User: The target is the DUF305 domain-containing protein from unclassified Synechococcus, and the binder is an antibody Fv. Residues are numbered straight along each chain as shown.

Target sequence: MYPVALRPDGDPNSMADLVRMSPEVIAGMRMSGTKPTRENRVQWFLEGMIEHHGGALQMAHEARKNSTNPTILRLAREIIVAQRKEIIDLRKMLQSEGMNKSDYYKFDGLFAL

Starting heavy and light chains: VH: QVQLVQSGAEVKKPGASVKVSCKASGYTLTDDYMHWVRQAPGQGLEWIGKIDPSSLRMHFNQKFEDRATLTVDRSTSTVYMELSSLRSEDTAVYYCAKSHIWYFDYWGQGTTVTVSS VL: DIQMTQSPSSLSASVGDRVTITCRTSGNVFKMLAWYQQKPGKAPKLLIYNANKLADAVPSRFSGSGSGTDYTLTISSLQPEDFATYYCQHDLPNRVTFGGGTKVEIK

Here is the predicted structure of the unmutated complex.
Amino acid sequence: MYPVALRPDGDPNSMADLVRMSPEVIAGMRMSGTKPTRENRVQWFLEGMIEHHGGALQMAHEARKNSTNPTILRLAREIIVAQRKEIIDLRKMLQSEGMNKSDYYKFDGLFAL
Amino acid sequence: QVQLVQSGAEVKKPGASVKVSCKASGYTLTDDYMHWVRQAPGQGLEWIGKIDPSSLRMHFNQKFEDRATLTVDRSTSTVYMELSSLRSEDTAVYYCAKSHIWYFDYWGQGTTVTVSS
Amino acid sequence: DIQMTQSPSSLSASVGDRVTITCRTSGNVFKMLAWYQQKPGKAPKLLIYNANKLADAVPSRFSGSGSGTDYTLTISSLQPEDFATYYCQHDLPNRVTFGGGTKVEIK
């Protein structure tokens, strides 16, 4: 769930560590749970994308809290703005398919800058 | 108004399976995940797993992944938890719980499962 | 997985006491932390969500606080009905963990 920069062994002020993906981040990007079926694959993917974007919000907020590097701070802000918009768009797509689950709102507390 | 009503107590022998039901009412079943949590005597709460009643997508605590199965009957608004290859350490109260967003706002009354030789 | 360490594991207190229970997490949970009350023979009941938000019909003597890895449940003036076990809970995406519990007993 975290870039290398946000791990205990990473440098939160390093652009290289920020953009490098840790095994934990790579694992968090994988769609979790039982494998998709033909019938649920779109729902499965869109819901997984909301979870992925939520993780990105968490990492960007950690970067803003812990870094003094202005490039990292600007990138983290841009991630929050873009990813929160995409979460809203993703749940609208799900809602247009008749799905409106409460957990689509899990990360709304991280929308504010 | 939300209510989760579970099936009655079970006594099983080691190696058997148990299937516990959780009938939901007072909300749209497919809006929220249904979770299963157990509590061994004198112990804390242990999460087993969850199912999305709309997609049937399941997630499990790795400890239970090989032995637990969750199913849904949408026509009766009932979720089932089946735990196989029972051992004495599976003796516990088993709860279903509805999440709201990510936290558990409603719980079933619990089902006692006793595994004894 | 996020490890959830509650302390103390038990405490004795009198009616009217201020009680503080802590939950320490092994990683940042971003205030996505809930508290539950459980009385013997009963299912848990939600008290607090999002670290500091009271659930419906929960008395105002309960409050939650914290951020990052350190969270606190406070009962400002303990009542007879508050003698129970308290659990913190977090949900990583698709992985729920509970703290070990804190039993609050009458002195």

Both the structures and the outcomes here are computed by a structure prediction model; no experiment has checked them. The first design joins light-chain P93N + N94A in CDR-L3. What happens?

Advisor: In the starting design, light-chain N94 hydrogen-bonds to target S32 and E51, while P93 sits near K106 and F107. The pair is predicted to bind more weakly, so the start remains the incumbent. The model finds no reliable placement, leaving no new contacts to explain the drop. N93 would bring a polar side chain near the F107 ring, a possible cost, but neither swap is isolated.

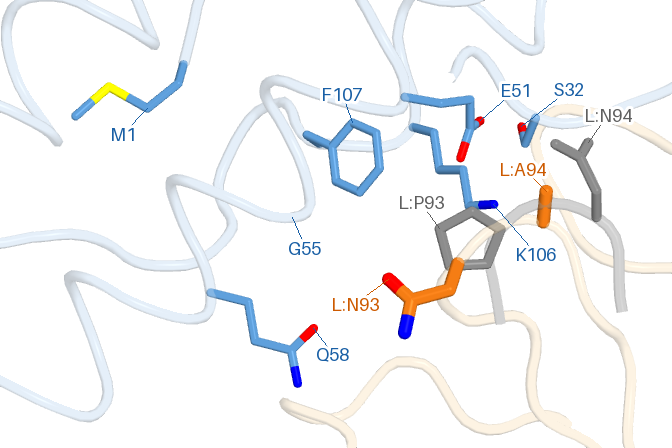
Light-chain P93N and N94A near target E51, K106 and F107, with old side chains gray, new ones orange and target residues blue. The close-ups each come from a single predicted structure, whose polar contacts are dashed; the discussion ignores those that don't recur across predictions.

User: What about heavy-chain Y33S, in CDR-H1?

Advisor: Y33 lays its ring against target D103. With serine there, the design is predicted to bind more tightly and becomes the incumbent. S33 hydrogen-bonds to D103, a sensible match between a small polar side chain and an acid. The whole pose also shifts: heavy-chain I101 gains packing on Y105, while S55, R57 and M58 lose hydrogen bonds to N40, S32 and T34. The new bond is therefore only part of a likely explanation.

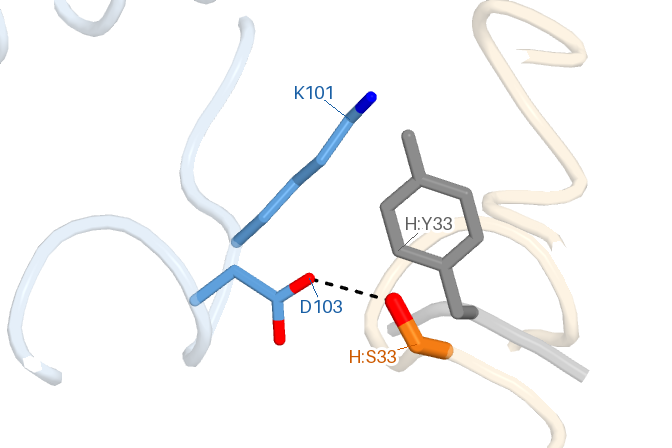
Heavy-chain Y33S beside target K101 and D103.

User: Next, heavy-chain S33T + D52G with light-chain F30Y. What do those residues do beforehand?

Advisor: S33 holds D103. D52, in CDR-H2, forms a salt bridge with K101 despite lying close to the acids E47 and D103. Light-chain F30, in CDR-L1, packs on H61 and L110. Together the swaps make the modelled interaction much weaker, and the incumbent stays. No trustworthy pose emerges. Glycine cannot pair with K101, which probably hurts, though the three effects can't be separated.

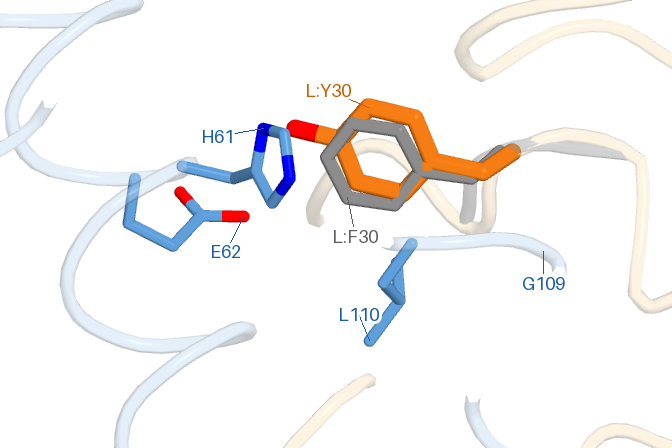
Light-chain F30Y near target H61 and L110.

User: Back in CDR-L3, try light-chain P93V + N94T.

Advisor: In the incumbent, P93 packs on K106 and F107, and N94 hydrogen-bonds to E51 and K106. This design comes out about level, so the incumbent is kept. V93 and T94 make only loose contact with that surface. Elsewhere, heavy-chain W102 and light-chain M32 now pack on K106, and light-chain D91 forms a salt bridge with it. Those gains may offset the local losses.

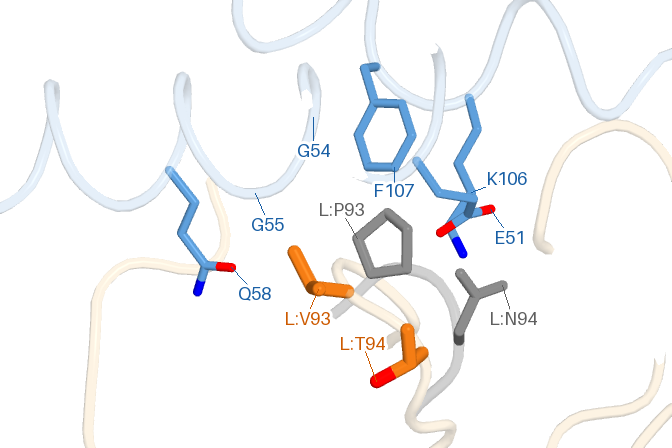
Light-chain P93V and N94T near target E51, K106 and F107.

User: Now heavy-chain D52N + H100F with light-chain F30Y?

Advisor: D52 supplies the K101 salt bridge, H100 in CDR-H3 lies near S102 without a firm contact, and F30 packs on H61 and L110. The combination is predicted to bind far more weakly; nothing carries forward. Again there is no dependable pose. Asparagine is polar but uncharged, so losing the charge opposite K101 is a plausible contributor, not a proven one.

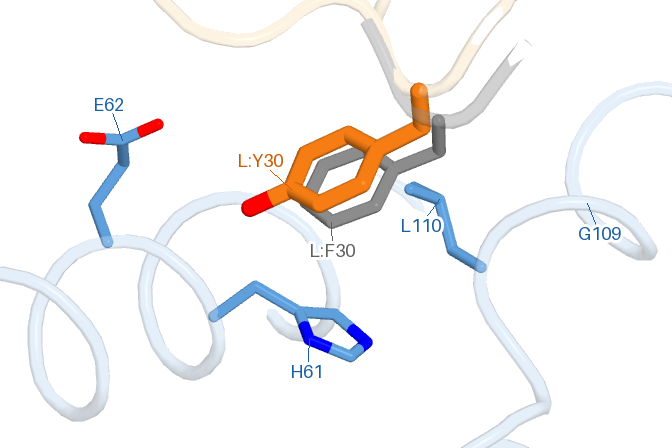
Light-chain F30Y with target H61, E62 and L110.

User: And heavy-chain D32E + S55I + S99D?

Advisor: D32 hydrogen-bonds to S102. S55 lies loosely among T34, N40, Q43, W44, E47 and K101, and S99 is near S102 and D103. The modelled interaction weakens sharply, and the incumbent holds. With no reliable pose, the contacts can't say why. One suspect is I55, a greasy side chain in largely polar surroundings.

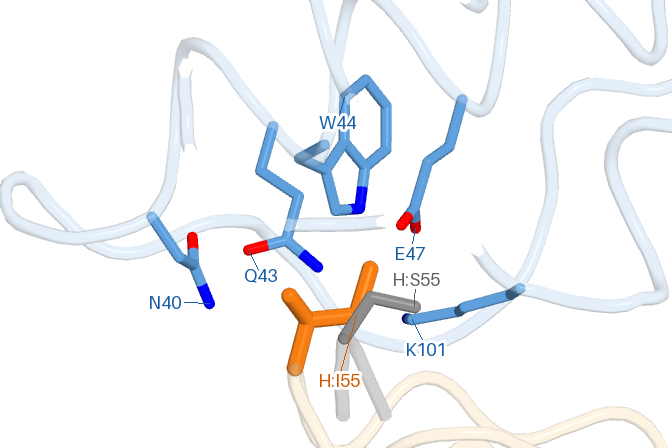
Heavy-chain S55I among target N40, Q43, E47 and K101.

User: Take heavy-chain R57F with light-chain G27R.

Advisor: R57 packs on W44 and its side chain hydrogen-bonds to W44's backbone; G27 merely lies near K65. The design is predicted to bind more weakly, leaving the incumbent in place. F57 packs on T34, N40, Q43 and W44, but R27 finds no lasting partner. The pose moves, costing the S33 bond to D103 and the S54 bond to Q43, though M58 regains backbone bonds to T34. Phenylalanine's extra packing probably doesn't repay the lost polar contacts.

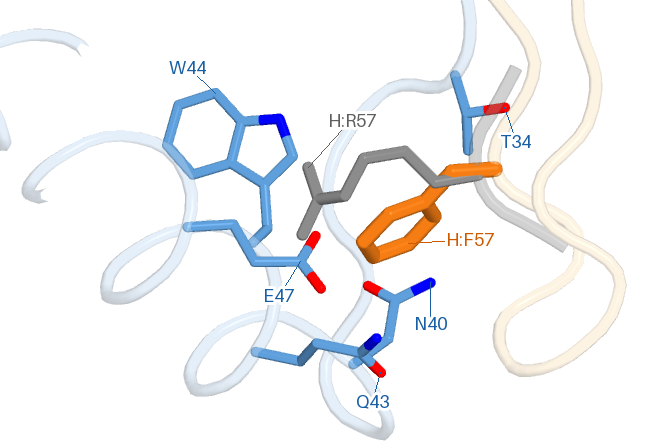
Heavy-chain R57F near target T34, N40, Q43 and W44, with the old binder laid onto the new pose.

User: Heavy-chain D32S + S54N + S55E, then?

Advisor: D32 bonds to S102, S54 hydrogen-bonds to Q43 and K101, and S55 sits loosely in the patch that includes E47. This trio is predicted to bind much more weakly, and the incumbent is unchanged. The model offers no stable arrangement. E55 could put a second negative charge near E47, a reasonable suspicion that this combination can't confirm.

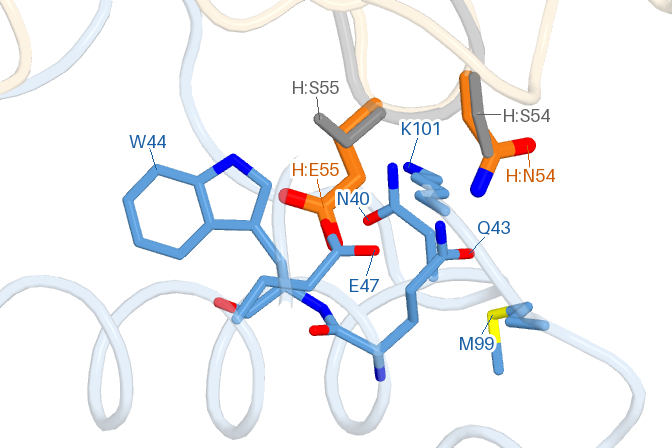
Heavy-chain S54N and S55E near target Q43, E47 and K101, with the variant laid onto the earlier design's pose.

User: Heavy-chain D52S + H100Y with light-chain N94P?

Advisor: Here D52 pairs with K101, H100 is close to S102, and N94 hydrogen-bonds to E51 and K106. The swaps greatly weaken the modelled interaction, so none is adopted. No credible pose is left to inspect. Serine, like asparagine and glycine before it, lacks the charge that pairs with K101, but each was tried in company.

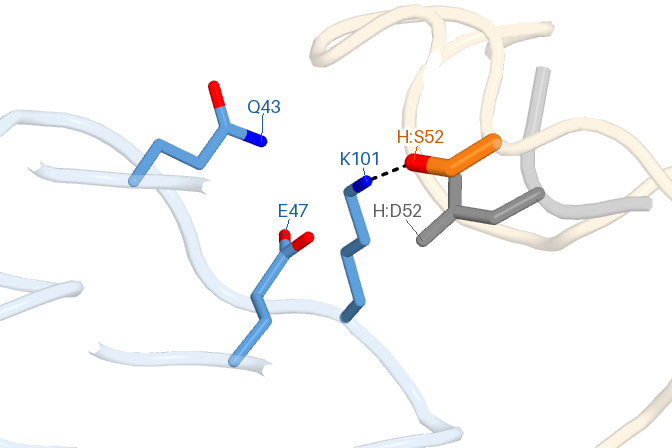
Heavy-chain D52S near target Q43, E47 and K101.

User: Then a single swap: heavy-chain D32M.

Advisor: D32 hydrogen-bonds to S102 from CDR-H1. Methionine there is predicted to bind far more weakly, and the incumbent keeps its aspartate. The model can't place the binder reliably. Since this swap stands alone, the drop belongs to it: methionine's side chain is a poor substitute for a hydrogen-bonding one, which likely matters beside S102.

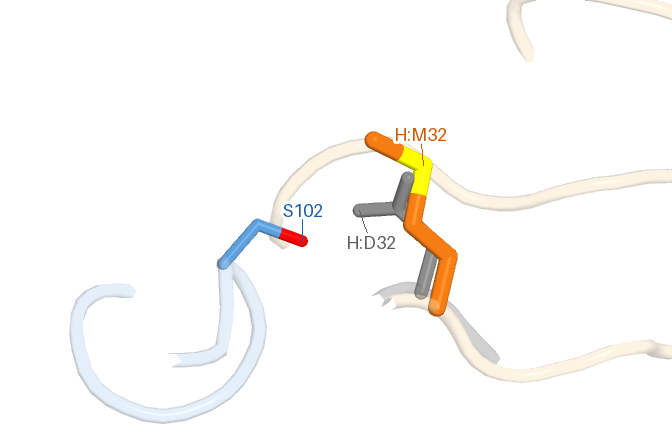
Heavy-chain D32M beside target S102.

User: What of heavy-chain S55D + S99P with light-chain G27L?

Advisor: S55 brushes the patch around N40, E47 and K101, S99 is near S102 and D103, and G27 is near K65. Binding is predicted to be much weaker, so the incumbent survives. There is no usable pose. D55 may suffer from E47's matching charge, and proline may stiffen the CDR-H3 loop; the data can't choose between them.

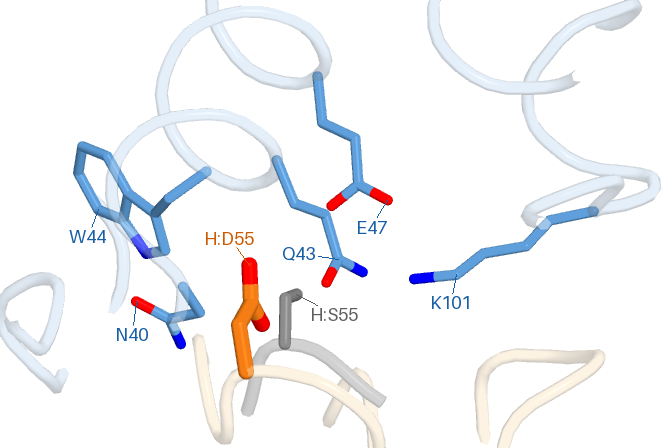
Heavy-chain S55D near target N40, E47 and K101, with the variant laid onto the earlier design's pose.

User: Heavy-chain L56I with light-chain N94V?

Advisor: L56 contributes a backbone hydrogen bond to T34, and N94 bonds to E51 and K106. The modelled interaction gets stronger, and both swaps join the incumbent. I56 keeps the backbone bond, while V94 packs on E51 instead of hydrogen-bonding. Elsewhere, heavy-chain K50 gains a salt bridge with D103, and S55 gains bonds to N40 and E47. These probably outweigh the lost contacts, but which swap prompts them is unclear.

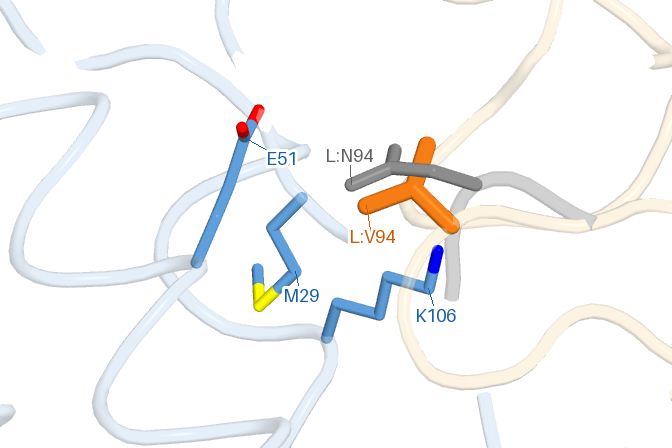
Light-chain N94V near target E51 and K106.

User: Now heavy-chain D32H + H100Y with light-chain K31G.

Advisor: D32 bonds to S102 but also faces the like charge of D103; H100 is near S102; K31 touches nothing steadily. The trio is predicted to bind more tightly and becomes the incumbent. H32 keeps the S102 bond, Y100 packs on S102, and G31 remains out of contact. Removing a negative charge near D103 while keeping the bond is a likely benefit, though the swaps share the credit.

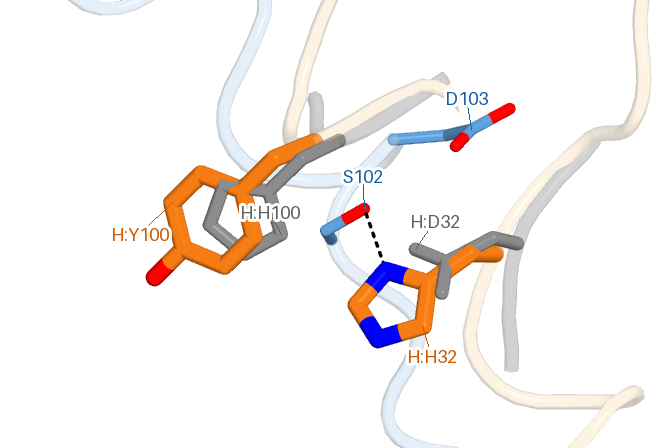
Heavy-chain D32H and H100Y near target S102 and D103.

User: And heavy-chain I101P alone?

Advisor: I101 packs on S102, Y105 and K106, and its backbone hydrogen-bonds to S102. The proline design is predicted to bind far more weakly, so I101 stays. P101 still packs on all three residues, but the backbone bond is gone. That loss is the likeliest reason.

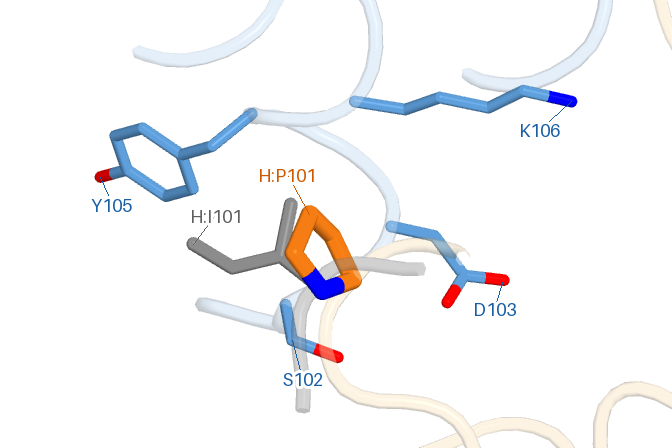
Heavy-chain I101P near target S102, Y105 and K106.

User: Heavy-chain S33R + W102D?

Advisor: S33 hydrogen-bonds to D103, and W102 packs on K106. The modelled interaction becomes much weaker, and the incumbent remains. R33 does form salt bridges with E51 and D103, and D102 still packs on K106. Yet K50 loses its salt bridge with D103, and D31 loses its backbone bond to S102. The larger, charged R33 may displace K50 from D103; the share due to W102D is unknown.

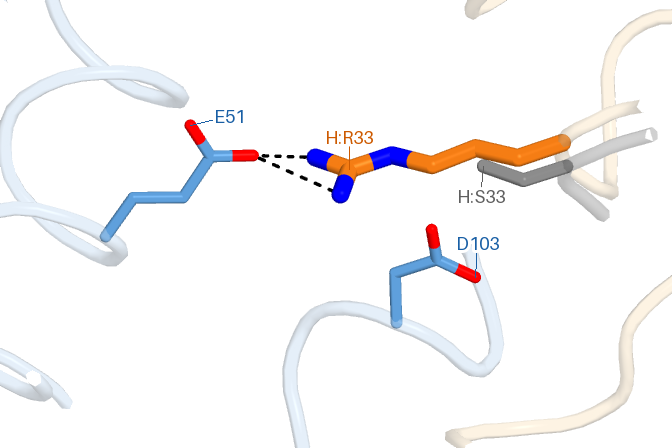
Heavy-chain S33R near target E51 and D103.

User: Does heavy-chain D52I, by itself, tell us about that position?

Advisor: It does. D52 pairs with K101 while tolerating nearby E47 and D103. Isoleucine is predicted to bind far more weakly, and D52 is retained. I52 packs on E47 but cannot form the salt bridge, the most likely reason for the fall. Light-chain M32 also loses its packing on L110.

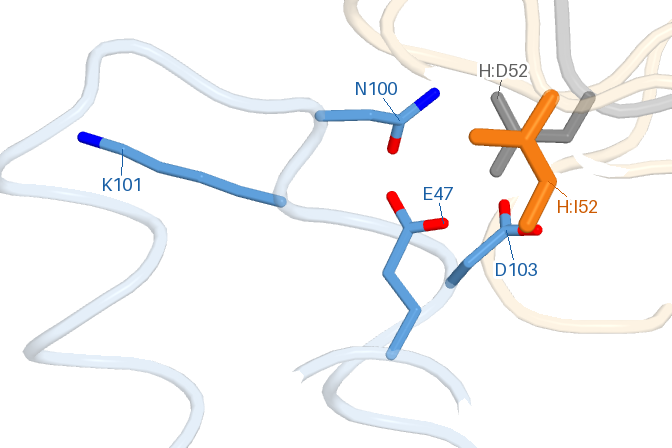
Heavy-chain D52I near target E47, K101 and D103.

User: Light-chain L92N + P93I?

Advisor: L92 packs on F107; P93 packs on G55 and F107 and makes a backbone bond to K106. The pair is predicted to bind more weakly, so the incumbent stands. N92 only skims Q58 and K106, while I93 packs on E51 and F107 and keeps the backbone bond. Heavy-chain K50 loses D103 and S54 loses K101, although M58 and H59 gain bonds to T34 and G33. Replacing greasy L92 beside F107 is a likely cost, not an isolated one.

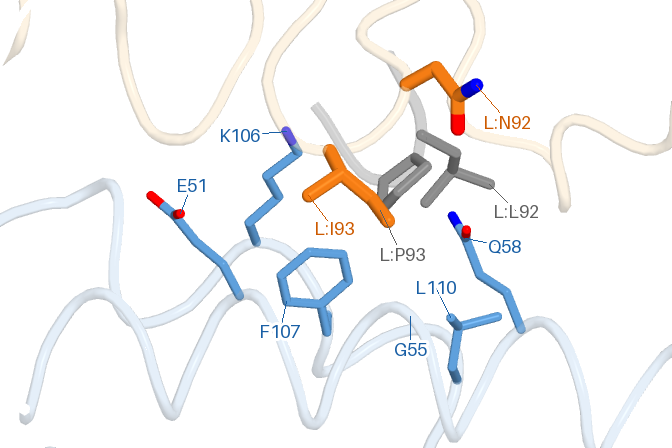
Light-chain L92N and P93I near target E51, K106 and F107.

User: Heavy-chain S54R with light-chain F30W?

Advisor: S54 hydrogen-bonds to Q43 and K101; F30 packs on H61 and L110. This design is predicted to bind much more weakly, and the incumbent is untouched. No reliable pose forms. R54 would bring positive charge towards K101, a plausible problem, but W30 could contribute too.

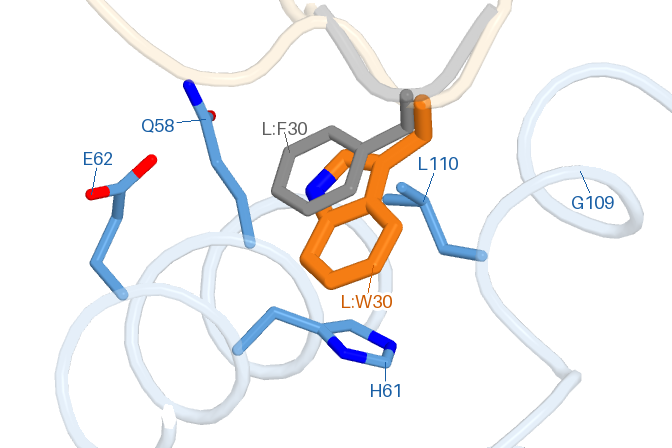
Light-chain F30W near target H61, E62 and L110, with the variant laid onto the earlier design's pose.

User: Which design ends up best, and what does this target want from a binder?

Advisor: The best is the one carrying heavy-chain Y33S + L56I + D32H + H100Y and light-chain N94V + K31G. It is predicted to bind much more tightly than the start.

Final heavy and light chains: VH: QVQLVQSGAEVKKPGASVKVSCKASGYTLTDHSMHWVRQAPGQGLEWIGKIDPSSIRMHFNQKFEDRATLTVDRSTSTVYMELSSLRSEDTAVYYCAKSYIWYFDYWGQGTTVTVSS VL: DIQMTQSPSSLSASVGDRVTITCRTSGNVFGMLAWYQQKPGKAPKLLIYNANKLADAVPSRFSGSGSGTDYTLTISSLQPEDFATYYCQHDLPVRVTFGGGTKVEIK

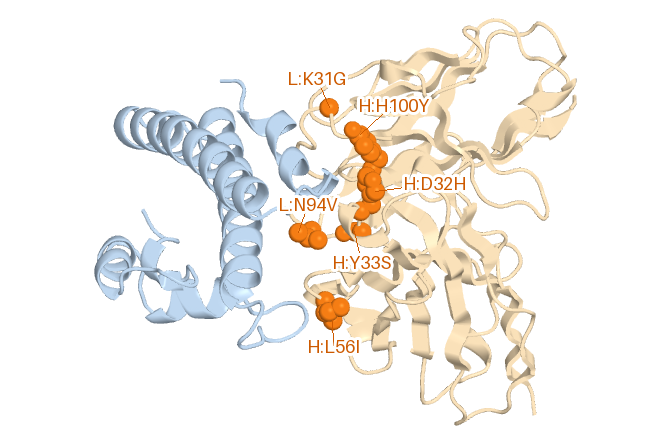
The whole final complex, with the target pale blue, the binder pale orange and the side chains that differ from the start as orange spheres.

The predictions favor charge matched to charge. Keep an acid at heavy-chain 52 for K101: isoleucine alone fails, and glycine, asparagine and serine fail in combinations. K50 suits D103, with a small, polar S33 beside it. At heavy-chain 32, favor a side chain that hydrogen-bonds to S102; histidine does so without aspartate's negative charge, whereas methionine fares badly.

In CDR-H3, keep I101 for its packing and backbone bond, and avoid proline there. W102 is worth keeping against K106, though its replacement was tried only alongside S33R. Small, polar S54 and S55 suit the patch around N40, Q43, E47 and K101; larger or charged replacements appear only in losing combinations. R57 likewise looks better kept than changed to phenylalanine.

On the light chain, favor greasy F30, M32 and L92 towards L110 and F107, and D91 towards K106. Position 94 is more forgiving: valine sits in the best design and threonine in a level one. The light-chain lessons all come from combined swaps or from contacts alone, so they deserve more doubt than those from the single swaps at heavy-chain 32, 52 and 101.